Designing a nanobody against a DUF370 protein

A glutamate on a helix of the target, a DUF370 domain-containing protein from Clostridia, accepted hydrogen bonds from three consecutive residues of the starting nanobody. These belonged to its CDR2 loop, while its CDR3 loop covered a hydrophobic patch and two arginines. All structures and binding outcomes here were computed predictions, and none was measured in an assay.

Target sequence: MYLHIGRDMIVPQEEIVAIIDIDLSRKSDLTREFLQVAEVEGALQAVAKDEEPKSCIITTSKVYLSSISSATLLKRAESGKLNLF

Starting nanobody: QVQLQESGGGLVQAGGSLRLSCAASERTLRTYAMGWFRQGPGKEREFAAAISWSIGLTYYADSVKGRFTISRDNDKNTVYLQMNSLKPDDTAVYYCAASRLLPWLFEELPDEIDYWGQGTQVTVSS

Predicted complex (target, then binder):
Amino acid sequence: MYLHIGRDMIVPQEEIVAIIDIDLSRKSDLTREFLQVAEVEGALQAVAKDEEPKSCIITTSKVYLSSISSATLLKRAESGKLNLF
Amino acid sequence: QVQLQESGGGLVQAGGSLRLSCAASERTLRTYAMGWFRQGPGKEREFAAAISWSIGLTYYADSVKGRFTISRDNDKNTVYLQMNSLKPDDTAVYYCAASRLLPWLFEELPDEIDYWGQGTQVTVSS
């Protein structure tokens, strides 16, 4: 079961820990520090380097920045579960 | 002490190109995002572009998208701004900036910028 998070990037849904709105990086020092540490440690990846990030997908191994909103990604994940064949 | 030194400014005709450079004096900026702001005559300082330290994420103000390209060389502690298709409205003093903020926050949280350069003048004649 995979979630499409932009361009050709997919992530296994079972590895997803959280999907958060990027606006939390404006409001939370903890969120800003988390993302900064993730970049320094080599765990941060931008799905589209030339697009404004709208969401952050935290997985067990990496943190992804996506230009797709957290609301849209959550809806996709729920729709994917409903379309299991 | 951290210092940012801009270079590459000058006079150019409309439609022309310039490349700005900003060298950081200290390796302590290794984990900083870097970017450019500009201040035109009689205007407030406004964001132009920023780039992350390592993941290559770039963020541009709408007024420069498609015309300006930011890049960096971490080995030289230098960030570049390639400015193409220059317009008279691009006339400004261009300031290099460095912050632990991620690039999309430079525009929204300019008061959180840690270091500023002294500026380099870009003048675009009609």
């Amino acid at each position: 079961m995979y979630l499409h998070i932009g361009r050709d990037m997919i992530v296994p849904q079972e590895e997803i820990v959280a999907i958060i709105d990027i606006d939390l990086s404006r409001k939370s020092d903890l969120t800003r520090e988390f993302l900064q540490v993730a970049e320094v440690e080599g765990a941060l990846q931008a799905v589209a380097k030339d697009e404004e990030p709208k969401s952050c997908i935290i997985t067990t191994s990496k943190v992804y920045l996506s230009s797709i909103s957290s609301a849209t990604l959550l809806k996709r994940a729920e729709s994917g579960k409903l379309n299991l064949f | 002490q951290v210092q940012l030194q801009e270079s590459g400014g000058g006079l150019v005709q409309a439609g022309g190109s310039l490349r700005l450079s900003c060298a950081a004096s200290e390796r302590t900026l290794r984990t900083y995002a870097m970017g450019w702001f500009r201040q035109g005559p009689g205007k407030e300082r406004e964001f132009a572009a920023a780039i992350s330290w390592s993941i290559g994420l770039t963020y541009y103000a709408d007024s420069v998208k498609g015309r300006f390209t930011i890049s960096r060389d971490n080995d030289k502690n230098t960030v570049y701004l390639q400015m193409n298709s220059l317009k008279p409205d691009d006339t400004a003093v261009y300031y290099c900036a460095a912050s632990r903020l991620l690039p999309w926050l430079f525009e929204e949280l300019p008061d959180e910028i840690d270091y500023w350069g002294q500026g380099t003048q870009v003048t675009v004649s009609s």

Numbering runs sequentially along each chain, without an antibody scheme, and residues belong to the nanobody unless marked as the target's. Each mutant was compared with the parent sequence, meaning the best design up to that point.

The first mutant combined Thr58 to Ser in CDR2 with Leu102 to Arg in CDR3. Thr58 had hydrogen-bonded to the backbone of target Lys49, and Leu102 had rested on target Leu35. The pair seemed to hurt predicted binding. Arg102 gained a salt bridge to target Glu39, but Trp53 and Ser54 lost their backbone bonds to that glutamate, and Ser58 kept only its backbone pairing. Neither substitution could be blamed alone.

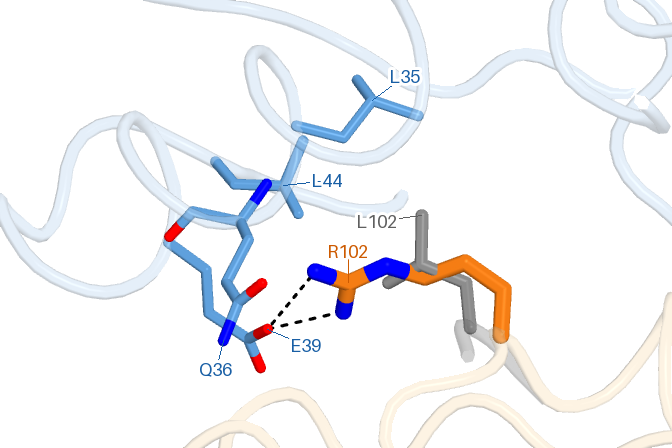
Leu102 to Arg, with the old side chain gray, the new one orange, and target Leu35, Gln36, Glu39 and Leu44 blue. Dashes in these pictures mark polar contacts in a single prediction; the text follows the consensus of the predictions, so the two can differ.

Ile55 to Lys replaced a CDR2 residue that had touched target Glu39 and Leu44. By prediction, this was probably a neutral change, and it was not kept. The lysine only grazed the glutamate, but Ser52 now bonded to it and Leu57 reached target Leu44, so neighbours may have compensated.

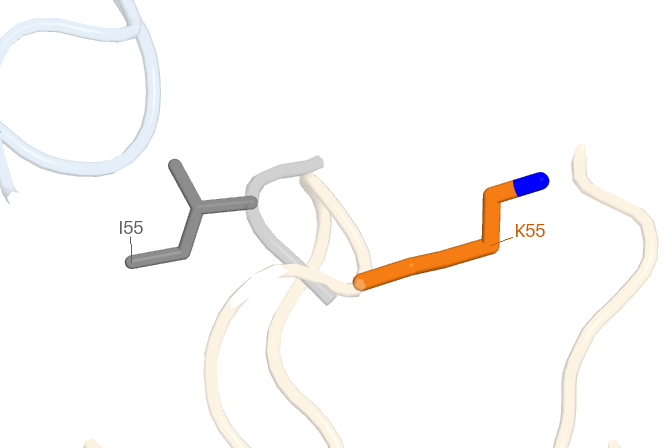
Ile55 to Lys, with the old binder laid onto the new pose and no target residue close enough to draw.

Ser52 to Arg in CDR2 came with Glu108 to Asp in CDR3. Ser52 had hardly reached target Glu39, while Glu108 had lain against target Arg26 in a salt bridge. As modelled, the mutant looked like a worse binder than the parent sequence. Both new residues formed salt bridges with those partners, yet Trp53 and Ser54 lost their backbone bonds to target Glu39, perhaps through crowding.

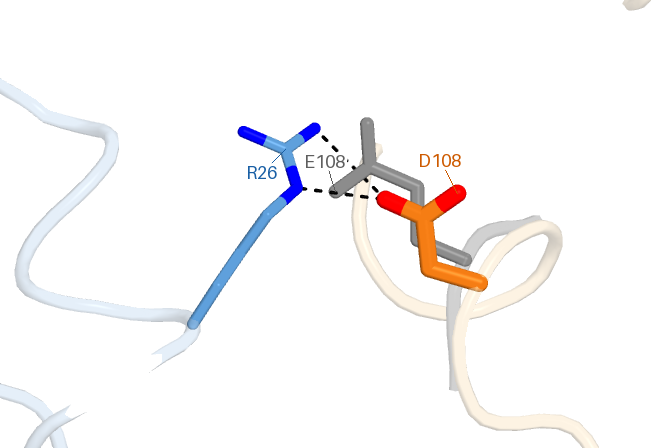
Glu108 to Asp beside target Arg26.

Glu108 to Asp was then made alone, shortening the acid paired with target Arg26. It was predicted to be a likely improvement and entered the parent sequence. Asp108 kept the salt bridge with less packing. A shorter acid may sacrifice less flexibility on binding, though the contacts did not establish why it won. The result also pointed to Arg52 as the liability in the preceding pair.

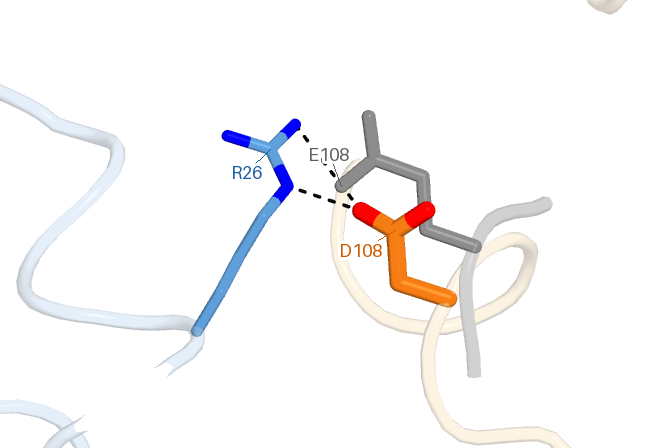
Glu108 to Asp as a single substitution, with target Arg26.

Tyr59 to Phe removed the hydroxyl from a CDR2 ring that had leaned on target Glu52. It seemed not to matter for computed binding, and tyrosine stayed. Phenylalanine made the same contact, suggesting that the hydroxyl contributed little.

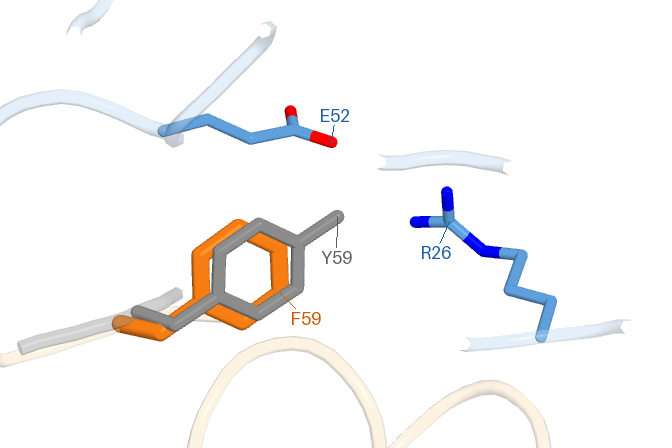
Tyr59 to Phe near target Arg26 and Glu52.

Asp108 to Gln put a neutral amide in place of the acid bridging to target Arg26. The prediction was that this probably made a worse binder. Glutamine still touched the arginine but could not form a salt bridge, so negative charge appeared to be the useful feature here.

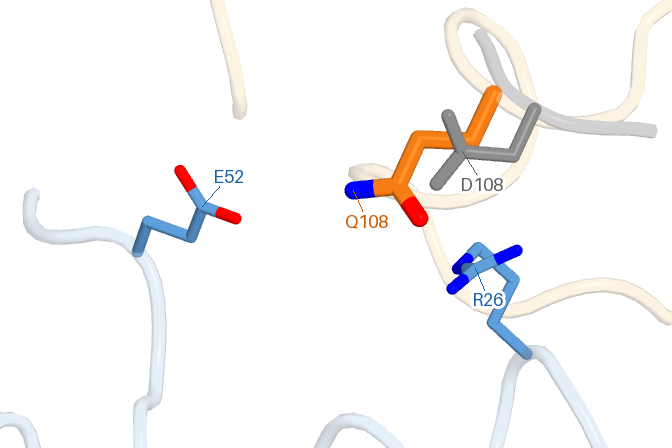
Asp108 to Gln with target Arg26 and Glu52.

Ile55 to Leu moved the branch point of the side chain lying against target Glu39 and Leu44. This variant looked weaker than the parent sequence in the prediction. Leucine packed against target Gln45 and Lys49 instead, and the hydrogen bonds around target Glu39 rearranged. Since lysine had shed the original contacts harmlessly, the cost may have come from the loop's new arrangement.

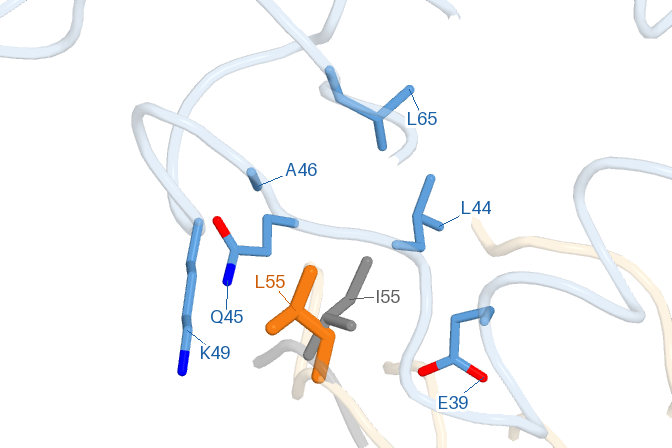
Ile55 to Leu among target Glu39, Leu44, Gln45 and Lys49.

Leu105 to Val shortened a CDR3 side chain that had nestled against target Ser25, Arg26 and Arg32. It was expected to be a far poorer binder than the parent sequence. Valine scarcely reached this surface, and Leu109 lost contact with target Arg32 as well. Arginine offers a hydrocarbon stem as well as a charged tip, and leucine may have had the length to cover those stems.

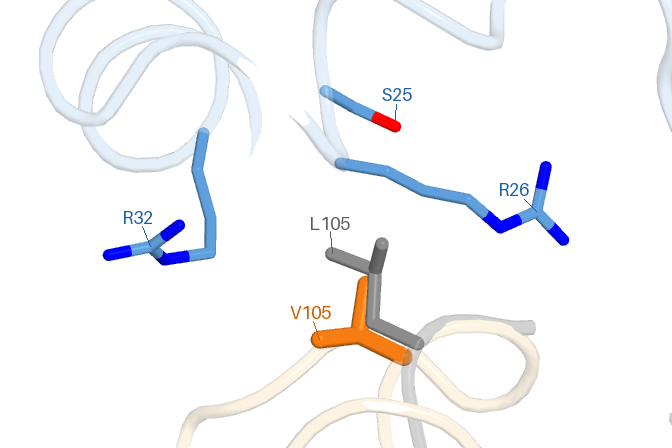
Leu105 to Val facing target Ser25, Arg26 and Arg32.

Trp53 to Phe and Thr58 to Glu were made together in CDR2. Trp53 had contacted target Glu39, and Thr58 had paired backbone to backbone with target Lys49. The combination seemed to help predicted binding, and both substitutions were carried forward. Phe53 had no consistent target contact, while Glu58 kept the backbone pairing and touched target Asp50. Ser52 bonded to target Glu39, and framework Lys65 formed a salt bridge with target Glu52. These gains may have outweighed a lost Ser54 backbone bond and the approach of Arg72 to the similarly charged target Lys49, but the credit could not be divided between the substitutions.

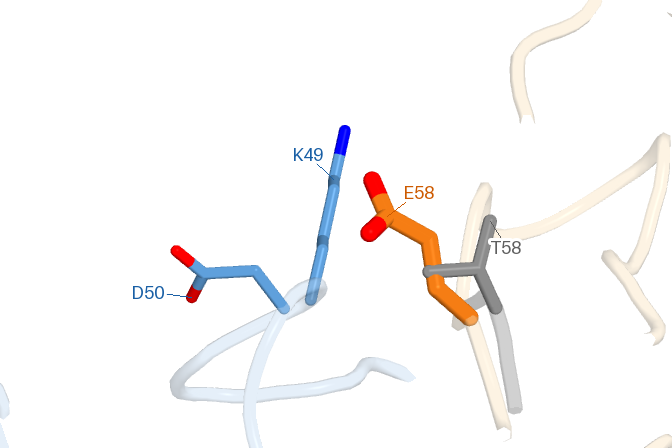
Thr58 to Glu beside target Lys49 and Asp50.

Leu57 to Tyr enlarged a CDR2 residue seated against Ala46, Lys49 and Pro53 of the target. On the computed evidence, this was probably a much worse binder. Tyrosine kept those contacts and added a hydrogen bond to the backbone of target Glu51, while Glu58 left target Asp50. The ring may have fitted awkwardly, but the contacts did not explain so large a loss.

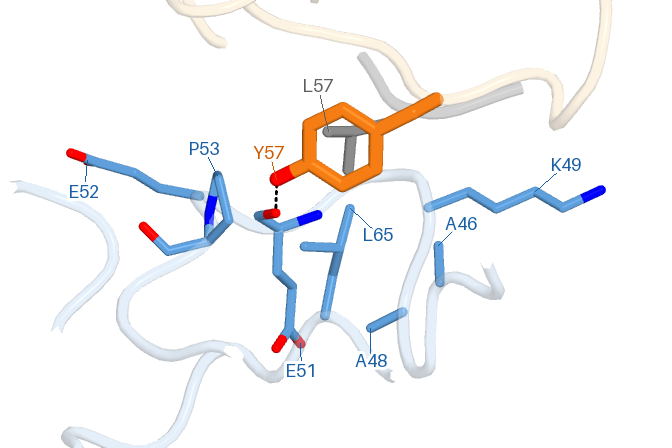
Leu57 to Tyr among target Ala46, Lys49, Glu51 and Pro53.

Leu102 to Pro altered the CDR3 residue covering target Leu35. The modelled variant looked far worse than the parent sequence. Proline made no lasting target contact, and Leu57 and Trp104 each lost some packing. It plausibly both uncovered a hydrophobic spot and constrained the loop's backbone.

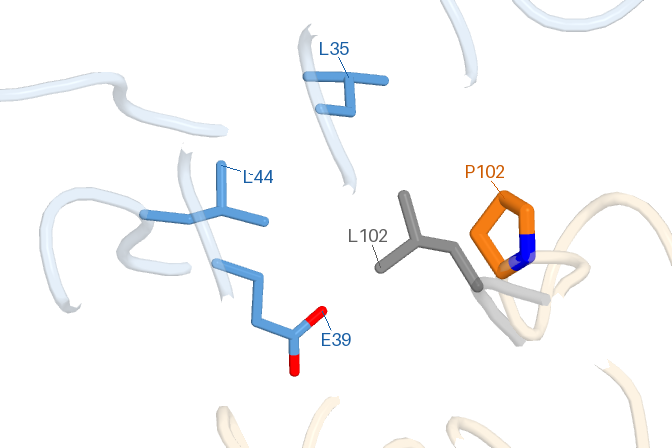
Leu102 to Pro with target Leu35, Glu39 and Leu44.

Glu58 to Arg was paired with Leu105 to Gln. Glu58 had met target Lys49 and Asp50, and Leu105 had lain across target Arg26 and Arg32. The mutant was predicted to be a far poorer binder. It could not be placed on the target reliably, so there were no contacts to interpret and neither substitution could be singled out.

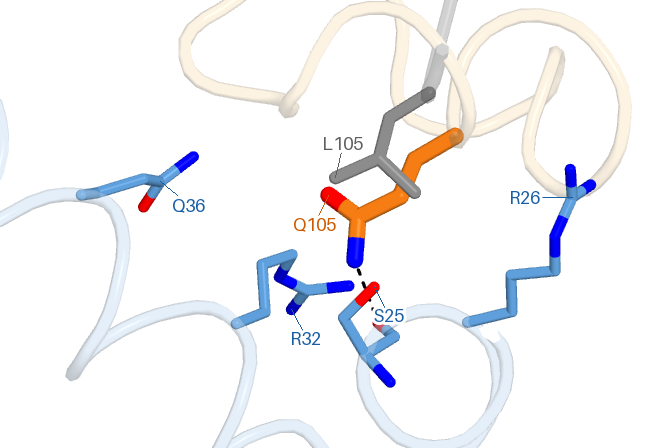
Leu105 to Gln in the double mutant, with target Ser25, Arg26, Arg32 and Gln36.

Leu105 to Asp placed an acid where leucine had packed against target Arg26 and Arg32. This seemed to hurt predicted binding severely. Asp105 formed a salt bridge with target Arg32 but no longer touched target Arg26, and Glu112 lost the bridge it had by then made to target Arg32. Even with Glu107 now bridging to target Arg26, charge pairing apparently could not replace leucine's nonpolar bulk.

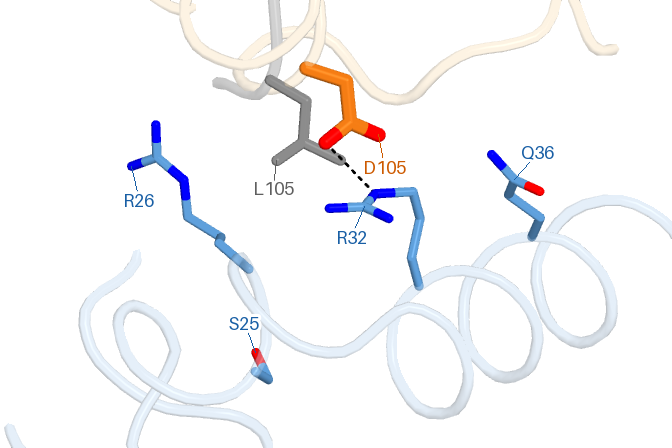
Leu105 to Asp with target Ser25, Arg26, Arg32 and Gln36.

Tyr59 to Gln exchanged the ring resting on target Glu52 for a flexible amide. The change was probably neutral for modelled binding and was not adopted. Glutamine preserved the contact, so a ring seemed unnecessary. The Lys65 salt bridge and the packing of Glu58 on target Asp50 both disappeared, suggesting that neither was essential.

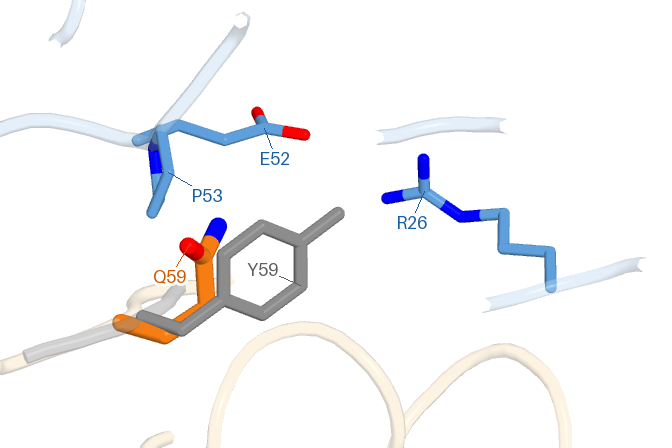
Tyr59 to Gln near target Arg26, Glu52 and Pro53.

Leu102 to Tyr introduced an aromatic ring where leucine had touched target Leu35. In the prediction it looked like a worse binder than the parent sequence. Tyrosine hydrogen-bonded to target Leu35, Gln36 and Glu39 and reached target Leu44, but Ser52 lost its bond to the glutamate. The extra contacts may have come at the expense of CDR2's fit.

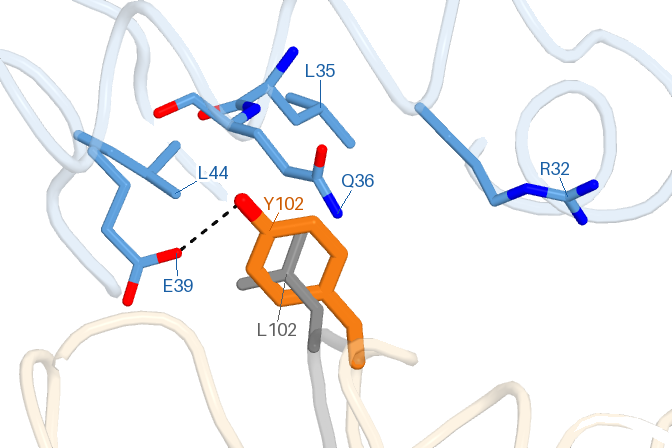
Leu102 to Tyr among target Leu35, Gln36, Glu39 and Leu44.

Leu105 to Gln, this time alone, put a polar side chain at the contact with target Arg26 and Arg32. Computed binding was likely far poorer than that of the parent sequence. Glutamine stayed on target Arg32 and bonded to target Gln36, but left target Arg26. Valine and aspartate had lost that contact too, supporting the inference that this position needed a nonpolar group spanning both arginines.

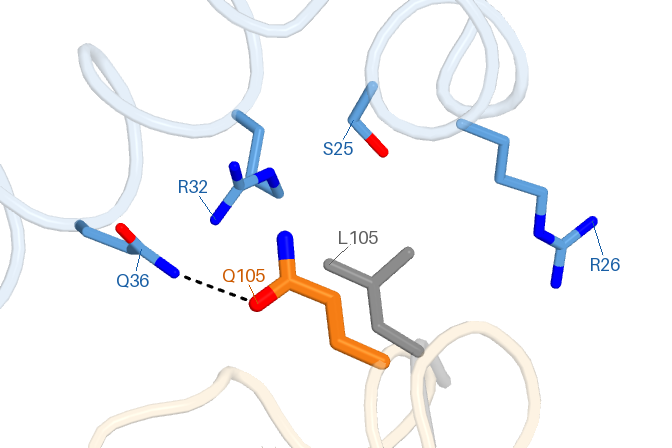
Leu105 to Gln alone, with target Ser25, Arg26, Arg32 and Gln36.

Leu57 to Trp brought the largest side chain to the seat formed by target Ala46, Lys49 and Pro53. It seemed to damage predicted binding badly, and no dependable bound arrangement emerged. Together with the tyrosine result, this suggested too little room for a large ring.

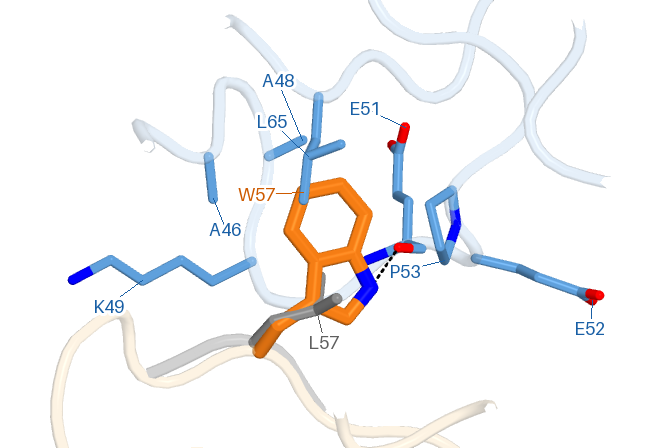
Leu57 to Trp with target Ala46, Lys49, Pro53 and their neighbours.

Leu109 to Phe enlarged a CDR3 residue that had touched target Arg32. By prediction this was probably a better binder, and it was kept. Phenylalanine reached both Arg26 and Arg32 of the target, although Trp104 gave up its contact with the former. Aromatic faces pack well against arginine, which may explain the gain.

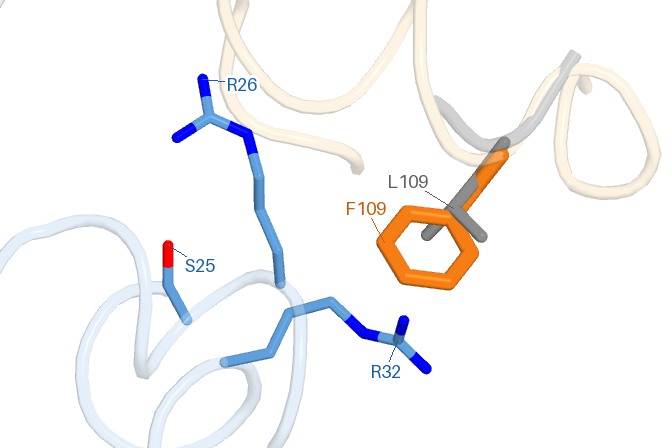
Leu109 to Phe beside target Ser25, Arg26 and Arg32.

The best design overall carried Trp53 to Phe, Thr58 to Glu, Glu108 to Asp and Leu109 to Phe. It was predicted to bind far better than the starting nanobody, with a confidently modelled interface.

Final nanobody: QVQLQESGGGLVQAGGSLRLSCAASERTLRTYAMGWFRQGPGKEREFAAAISFSIGLEYYADSVKGRFTISRDNDKNTVYLQMNSLKPDDTAVYYCAASRLLPWLFEDFPDEIDYWGQGTQVTVSS

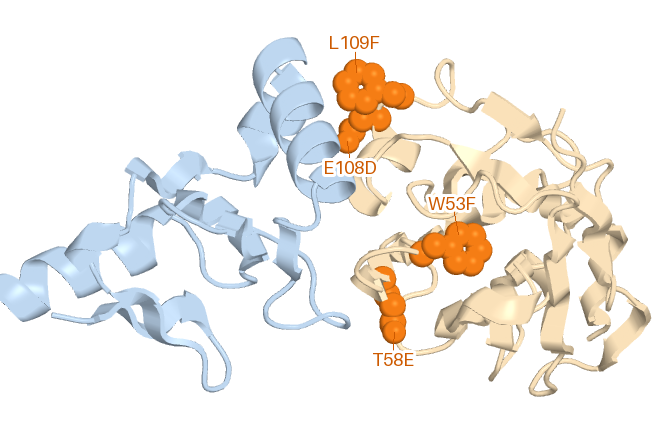
The final complex, with the target pale blue, the binder pale orange and the side chains that differ from the start as orange spheres.

Against this target, the predictions favored a CDR3 that met target Arg26 and Arg32 with both charge and packing. That meant an acid at 108, preferably aspartate, leucine at 105 and phenylalanine at 109, with Glu112 adding a salt bridge. Leucine was also preferred at 102, over target Leu35 and Leu44. Trp104 covered target Ile22, Leu35, Pro53 and Leu65 and looked central, although it was never varied.

In CDR2, the predictions favored leucine at 57 and the combination of Phe53 and Glu58, with the backbone at 58 paired to target Lys49 and the small Ser52 and Ser54 bonded to target Glu39. Position 59 accepted phenylalanine or glutamine, and 55 accepted lysine but not leucine. They disfavored large rings at 57, shorter or polar side chains at 105, proline or tyrosine at 102, loss of the charge at 108 and probably arginine at 52, even when the substitution added a hydrogen bond or salt bridge.